User: A glutamine on a helix of my target, an AraC-like DNA-binding protein from Chitinophaga, meets two neighbouring aromatic residues of a nanobody. What surrounds it?

The target is: MAGSSSIRVSKRDMEAGKKVIAYIDSNYDQAITQESLSYSFNISVKNLQAAFQKLVKVSIHKYIEQKRLQAAMAMLEDDEYSIKEIFSKVGYSSQSHFGEFFKKHTGITPAQYRVRKTA

The starting nanobody is: QVQLVESGGGLVQPGGSLRLSCVASGFLLGYFNVNWFRQAPGKEREFVAGVTTPGGSTYYADSVKGRFTVSRDDAKNTVYLQMNSLKPEDTGVYYCKRVVGIGSLDLWGQGTQVTVSS

Predicted structure:
Amino acid sequence: MAGSSSIRVSKRDMEAGKKVIAYIDSNYDQAITQESLSYSFNISVKNLQAAFQKLVKVSIHKYIEQKRLQAAMAMLEDDEYSIKEIFSKVGYSSQSHFGEFFKKHTGITPAQYRVRKTA
Amino acid sequence: QVQLVESGGGLVQPGGSLRLSCVASGFLLGYFNVNWFRQAPGKEREFVAGVTTPGGSTYYADSVKGRFTVSRDDAKNTVYLQMNSLKPEDTGVYYCKRVVGIGSLDLWGQGTQVTVSS
Repeated sequence: MAGSSSIRVSKRDMEAGKKVIAYIDSNYDQAITQESLSYSFNISVKNLQAAFQKLVKVSIHKYIEQKRLQAAMAMLEDDEYSIKEIFSKVGYSSQSHFGEFFKKHTGITPAQYRVRKTA
Repeated sequence: QVQLVESGGGLVQPGGSLRLSCVASGFLLGYFNVNWFRQAPGKEREFVAGVTTPGGSTYYADSVKGRFTVSRDDAKNTVYLQMNSLKPEDTGVYYCKRVVGIGSLDLWGQGTQVTVSS
């Protein structure tokens, strides 16, 4: 259906979007702004958003959130990481906000997740 | 226990097909990107195919494009690799990998052997 592919993104912008994805995959724990990405990867914010939507089907903000959640789940599976410190290691500034976010997305608290995943 | 277990490998003639499965235990695979790798005897482990979440985008090594298809069934906690038109060059141990982007937290399966011989 033609309507589902109406957004057009140049080859150059698609390549920039892929580089931004790789950057986020390695730096999700840092403060990232669309403006800093725009300057660093030589692509307008608008075109970056369009490329991102086509490549990963979510906003840049949602993608960063998902990477942080993935890292938190993996850290909770490993006894090396204390629950108390995980929120900051994945880039959140508040343990209580991280806890609410984690429960919203997984249905359980970080502590409950750890009990279910560790032997 | 957190683990990935591959299955579906075996011996097949050139031109044949195999379907590999990667089943996750102890965690929900639907939250993670999953890549397939293979390792031929005497060679380094090489990327084969991957599937993302969300969106389910797929990507492939040039050597397998058009012949292999990766897919996911998050309800079954499983990722599949459908391998068609198999060649002797596809012989190796196939591994799935849960990708996190923090190397010590990436998770590998034990591997399943695929042998393509005439």

Model: That is target Q70, numbering each chain sequentially rather than by an antibody scheme. Binder Y31 and F32 in CDR1 meet it and target M73. In CDR2, P54 rests on target V58 and Q66. In CDR3, R98 pairs with target E77, and L105 lies against target A74, M75 and Y81. Every structure and effect on binding here comes from computation, not measurement.

User: Does T53S/P54I make the nanobody bind better?

Model: Yes, predicted binding goes up. Binder T53 only grazes target Q66 and Q70, whereas serine hydrogen-bonds to both. I54 keeps proline's contacts with target V58 and Q66. The smaller serine may place its hydroxyl more easily, though either mutation could be responsible. This variant becomes the reference, the design that new mutations are added to and compared with.

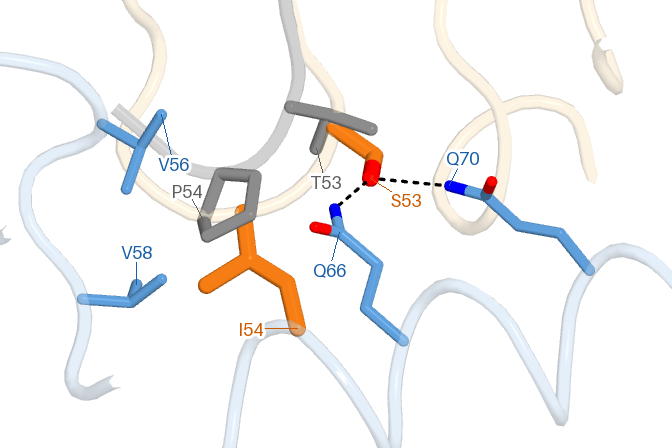
T53S/P54I beside target V58, Q66 and Q70, with old side chains gray, new ones orange and target residues blue. Only one of the repeated predictions is pictured each time, with dashes for its possible hydrogen bonds; the text follows the consensus of the predictions, so the two can differ.

User: Should N33L/G55E go into affinity maturation?

Model: No; it seems to undermine predicted binding severely. In the reference, binder N33 sits at the edge of target Q66 and Q70, and G55 skims target V56, K57 and V58. The variant has no reliable placement, so its contacts cannot explain the loss.

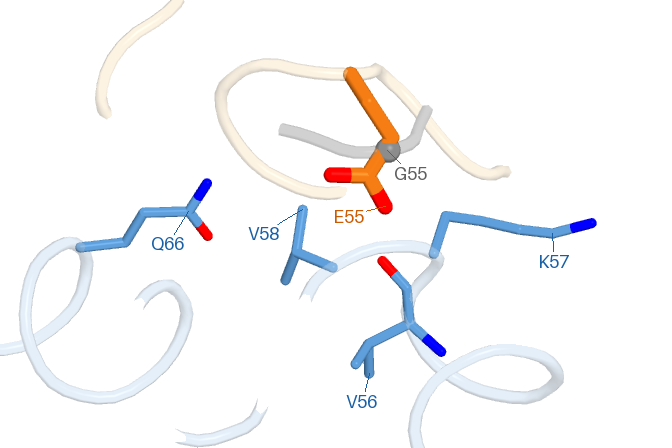
G55E beside target V56, K57, V58 and Q66.

User: What does F32I/L105F do to affinity?

Model: It sharply reduces predicted affinity. The binder gives up the ring lying on target Q70 and M73, while the leucine on target A74 and M75 becomes bulkier. Both replacements are hydrophobic, so shape may matter, but the resulting pose is uncertain.

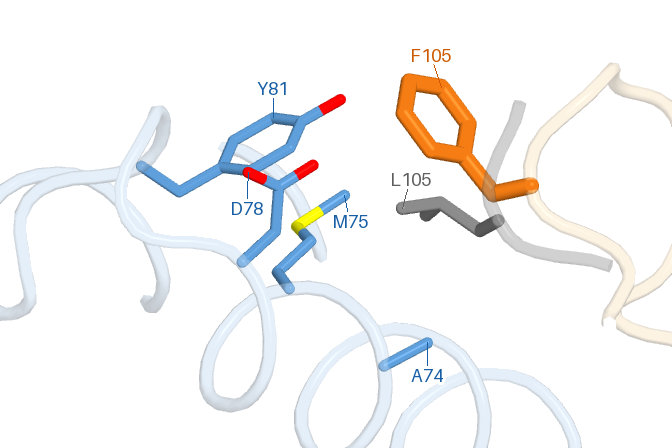
L105F, laid onto the reference pose, beside target A74, M75, D78 and Y81.

User: Will F27L/F32I let the binder engage more strongly?

Model: No, much less strongly in the prediction, with no dependable pose. Binder F27 hardly reaches target E77 and Y113. F32I is shared with the previous variant, which casts suspicion on losing that ring without isolating it.

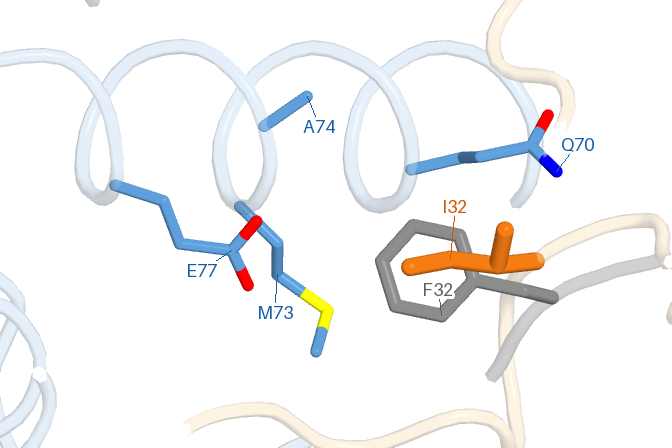
F32I beside target Q70, M73, A74 and E77.

User: Describe the binding consequence of F27E/S57Y.

Model: Decline, predicted to be large. Binder S57 in CDR2 hydrogen-bonds to the backbone of target L55, which the much longer tyrosine may be unable to do. Glutamate at binder position 27 might also repel target E77. With no settled pose, both ideas are conjecture.

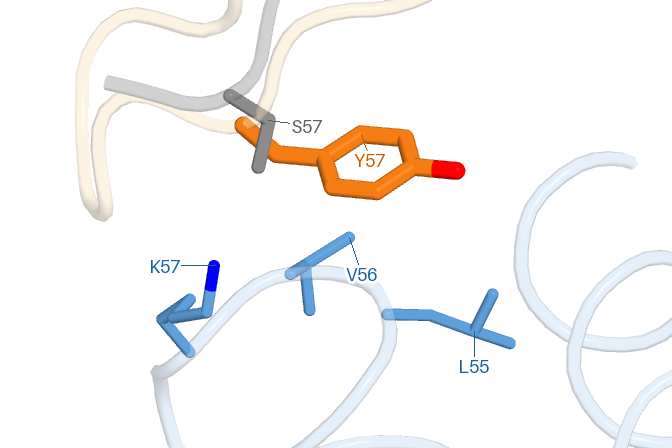
S57Y beside target L55, V56 and K57.

User: Does N33R/G55Q improve binding?

Model: No, it is predicted to bind far worse and cannot be placed reliably. The binder's lightly touching N33 and G55 again receive larger side chains, so limited room is one possible cause.

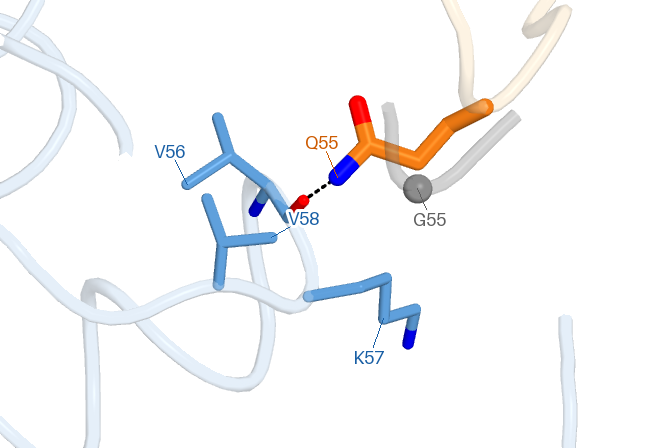
G55Q beside target V56, K57 and V58.

User: Should N33D/I102P be carried forward?

Model: Yes; it seems to boost predicted binding greatly. Binder N33 has little contact, but the similarly sized aspartate forms a salt bridge with target K67. That positive neighbour might also disfavor the earlier leucine and arginine. In CDR3, P102 settles against target Y28, which I102 only brushes in the reference. Either mutation may contribute, and both enter the new reference.

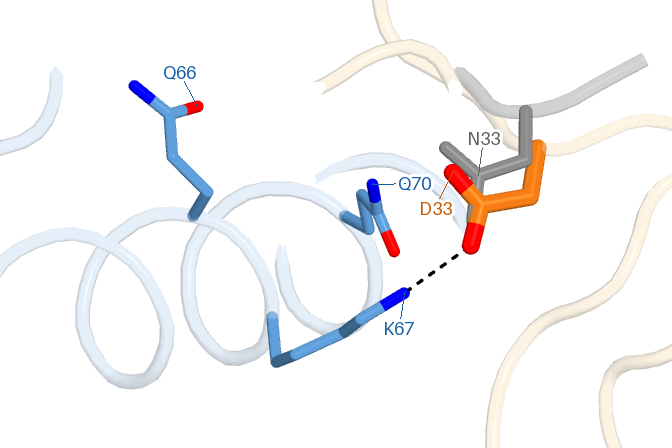
N33D beside target Q66, K67 and Q70.

User: How does I54L/G55D affect affinity?

Model: It lowers predicted affinity. Binder L54 touches target V58, Y63 and Q66 just as isoleucine does, and D55 rests against target K57, which glycine scarcely reaches. The contacts do not explain the loss. Perhaps the loop needs glycine's backbone freedom, which would also fit the glutamate and glutamine variants.

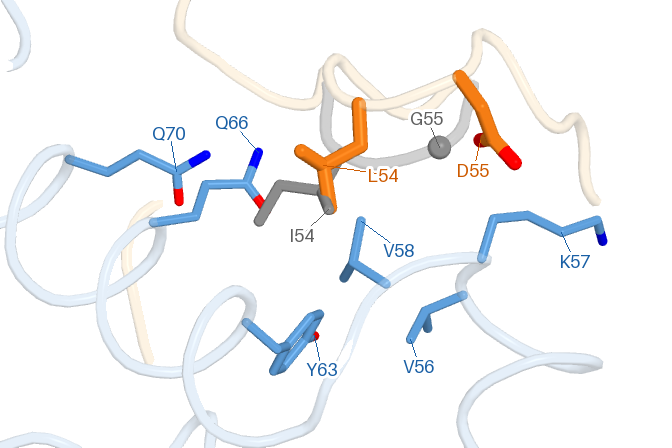
I54L/G55D beside target K57, V58, Y63 and Q66.

User: Will F32S/D33G give a stronger hold on the target?

Model: No, a far weaker one is expected. The mutations remove both the binder's ring on target Q70 and M73 and its charged partner for target K67. No trustworthy pose emerges, and the two losses cannot be separated.

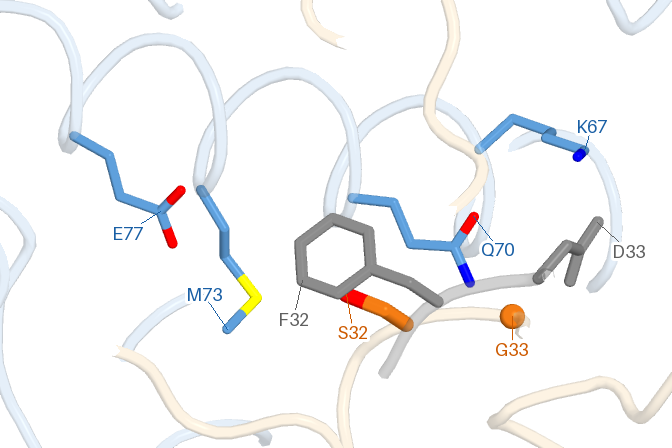
F32S/D33G beside target K67, Q70, M73 and E77.

User: What verdict sums up Y31S/F32V?

Model: Decline, and a steep one in the prediction. Binder Y31 lies against target L69, M73 and T106 and hydrogen-bonds to the backbone of target H105, with binder F32 alongside. Serine and valine are probably too short to cover this surface, although the variant's placement is unresolved.

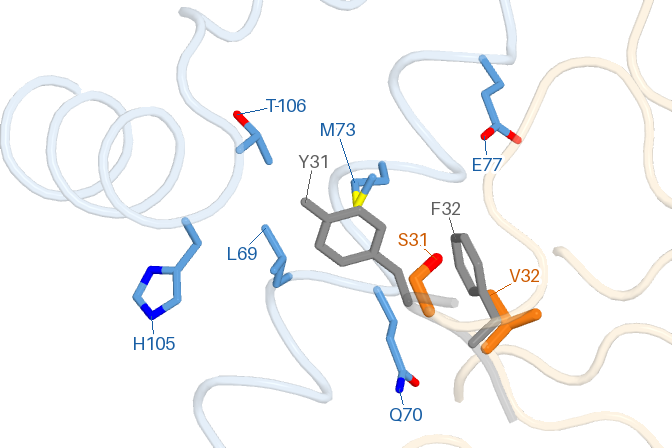
Y31S/F32V beside target L69, Q70, M73, H105 and T106.

User: Does Y31R/L105Y bind any better?

Model: No, modelled binding is far worse. Binder R31 keeps the hydrogen bonds to target Q70 and H105 and still touches M73, but loses L69 and T106. Binder Y105 retains target A74 and M75 while losing A71 and Y81. Preserving hydrogen bonds apparently does not make up for poorer packing.

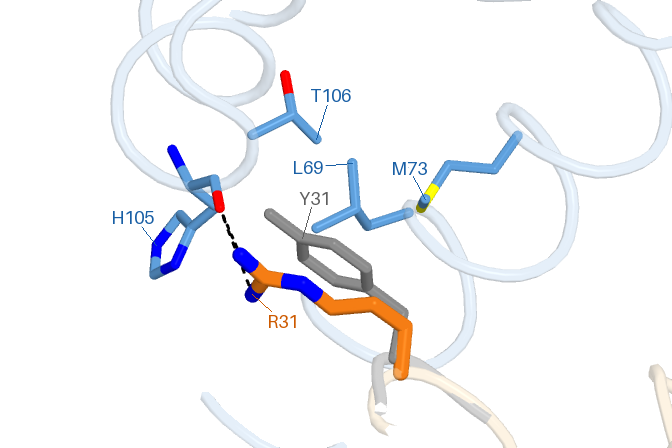
Y31R beside target L69, M73, H105 and T106.

User: Does F27W/Y31I belong in affinity maturation?

Model: No; it seems to weaken computed binding greatly. Binder W27 stays as peripheral as phenylalanine. I31 still lies on target L69 and M73, but loses target T106 and has no hydroxyl for the H105 backbone. Binder L105 also loses target Y81. Hydrophobicity alone may be insufficient at position 31.

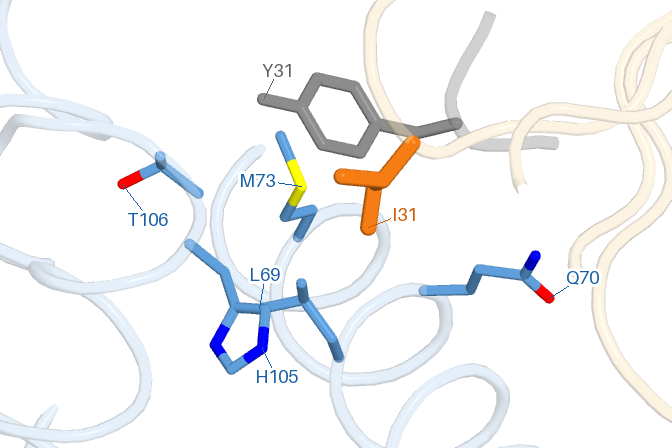
Y31I beside target L69, Q70, M73, H105 and T106.

User: What does S57V/V100S do to affinity?

Model: It raises predicted affinity. Binder V57 trades serine's hydrogen bond to target L55 for packing against target V56 and K57, a plausible fit for a compact nonpolar side chain. In CDR3, S100 largely gives up valine's contacts with target A71 and A74.

Elsewhere, the backbone of binder Y31 gains a hydrogen bond to target Q66, binder D33 gains one to target Q70, and binder I54 reaches target K62. The interface may be resettling through either mutation. This is now the reference.

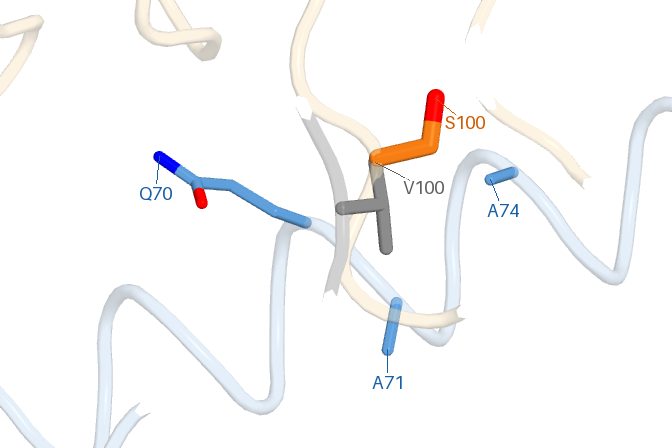
V100S beside target Q70, A71 and A74.

User: Will G55D/L105T engage the target more strongly?

Model: No, far less strongly by prediction. Binder L105 spans target A74, M75, D78 and Y81, and threonine is shorter and more polar. The CDR2 glycine is replaced too, and without a credible pose neither mutation can take the blame alone.

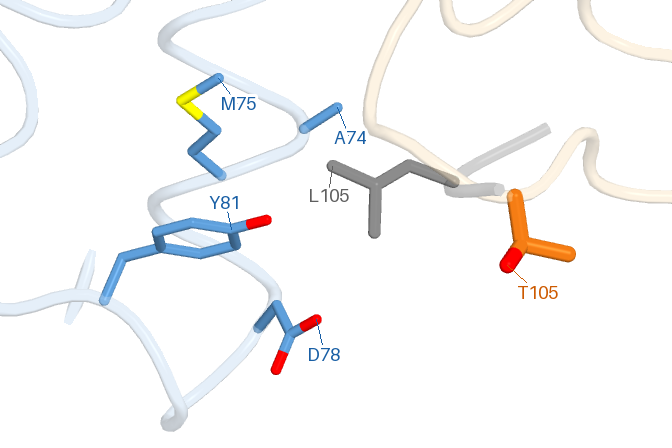
L105T beside target A74, M75, D78 and Y81.

User: What follows from G26S/L105T?

Model: Decline, computed to be large. In CDR1, S26 loses glycine's backbone hydrogen bond to target K117, while binder T105 makes no consistent target contact. Binder Y31 loses target T106, I54 loses target K62, and P102 shifts from target A71 to Y28. Both threonine variants fare badly, suggesting that leucine helps anchor CDR3.

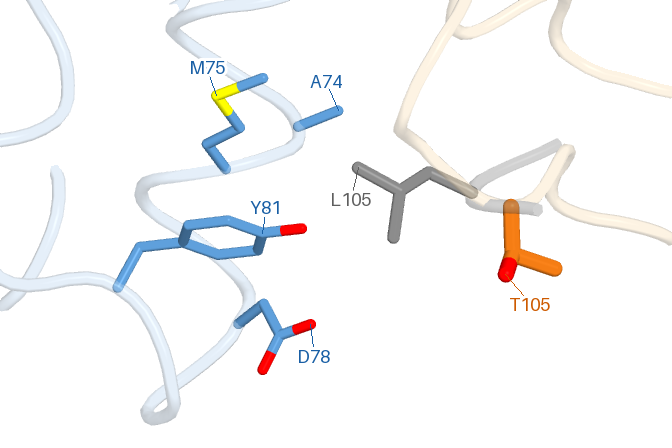
L105T with target A74, M75, D78 and Y81.

User: Does I54T/R98K make binding better?

Model: No, predicted binding is far worse, and the pose is uncertain. Threonine shrinks the binder's nonpolar surface facing target V58, K62 and Q66. Lysine keeps the positive charge but may not reproduce arginine's reach and geometry toward target E77.

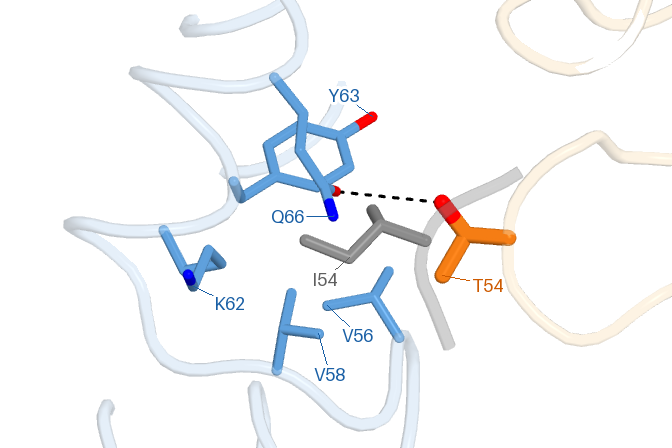
I54T beside target V58, K62, Y63 and Q66.

User: Should G26Q/Y31G be kept?

Model: No; it seems to undermine modelled binding badly. Binder Q26 preserves the backbone hydrogen bond to target K117. G31 keeps only its backbone bond to target Q66, losing target L69, Q70, M73, H105 and T106. The missing tyrosine is the likelier cause, though it is not changed alone.

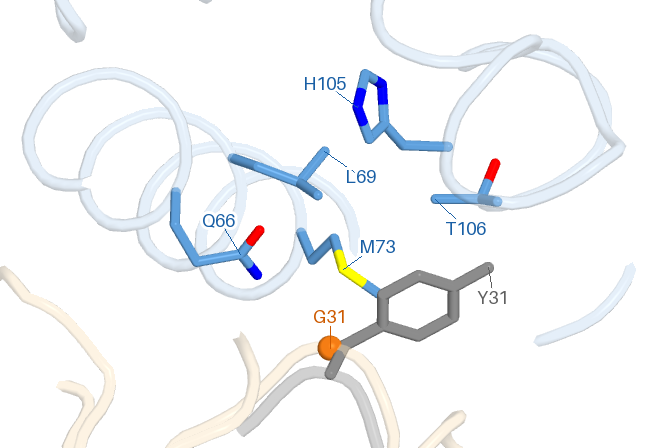
Y31G beside target Q66, L69, M73, H105 and T106.

User: Which design is best overall, and what does this target want?

Model: The best carries N33D/T53S/P54I/S57V/V100S/I102P. It is predicted to bind far better than the start, with a confidently modelled interface.

Its sequence is: QVQLVESGGGLVQPGGSLRLSCVASGFLLGYFDVNWFRQAPGKEREFVAGVTSIGGVTYYADSVKGRFTVSRDDAKNTVYLQMNSLKPEDTGVYYCKRVSGPGSLDLWGQGTQVTVSS

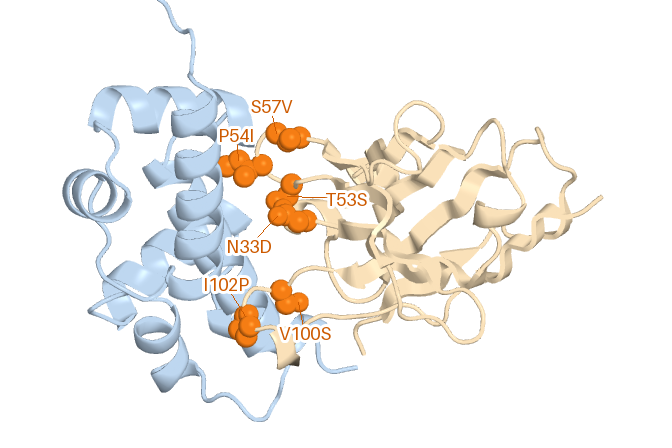
The whole final complex, with the target pale blue, the binder pale orange and side chains that differ from the start as orange spheres.

The predictions favor aromatic residues at binder positions 31 and 32 over target M73, with tyrosine reaching the target H105 backbone. Nearby, they favor short polar side chains: binder D33 for target K67 and Q70, and S53 for target Q66 and Q70. Aliphatic residues suit the flanks, with binder I54 and V57 along target V56 to V58, and L105 against target A74, M75 and Y81. Binder R98 supplies the partner for target E77, while S100 and P102 are compatible with the best fit.

The predictions disfavor variants that remove either of those aromatic rings, replace binder G55, put leucine, arginine or glycine at position 33, or exchange L105 for an aromatic residue or threonine. Because the mutations come in pairs, each preference at a single position remains an inference.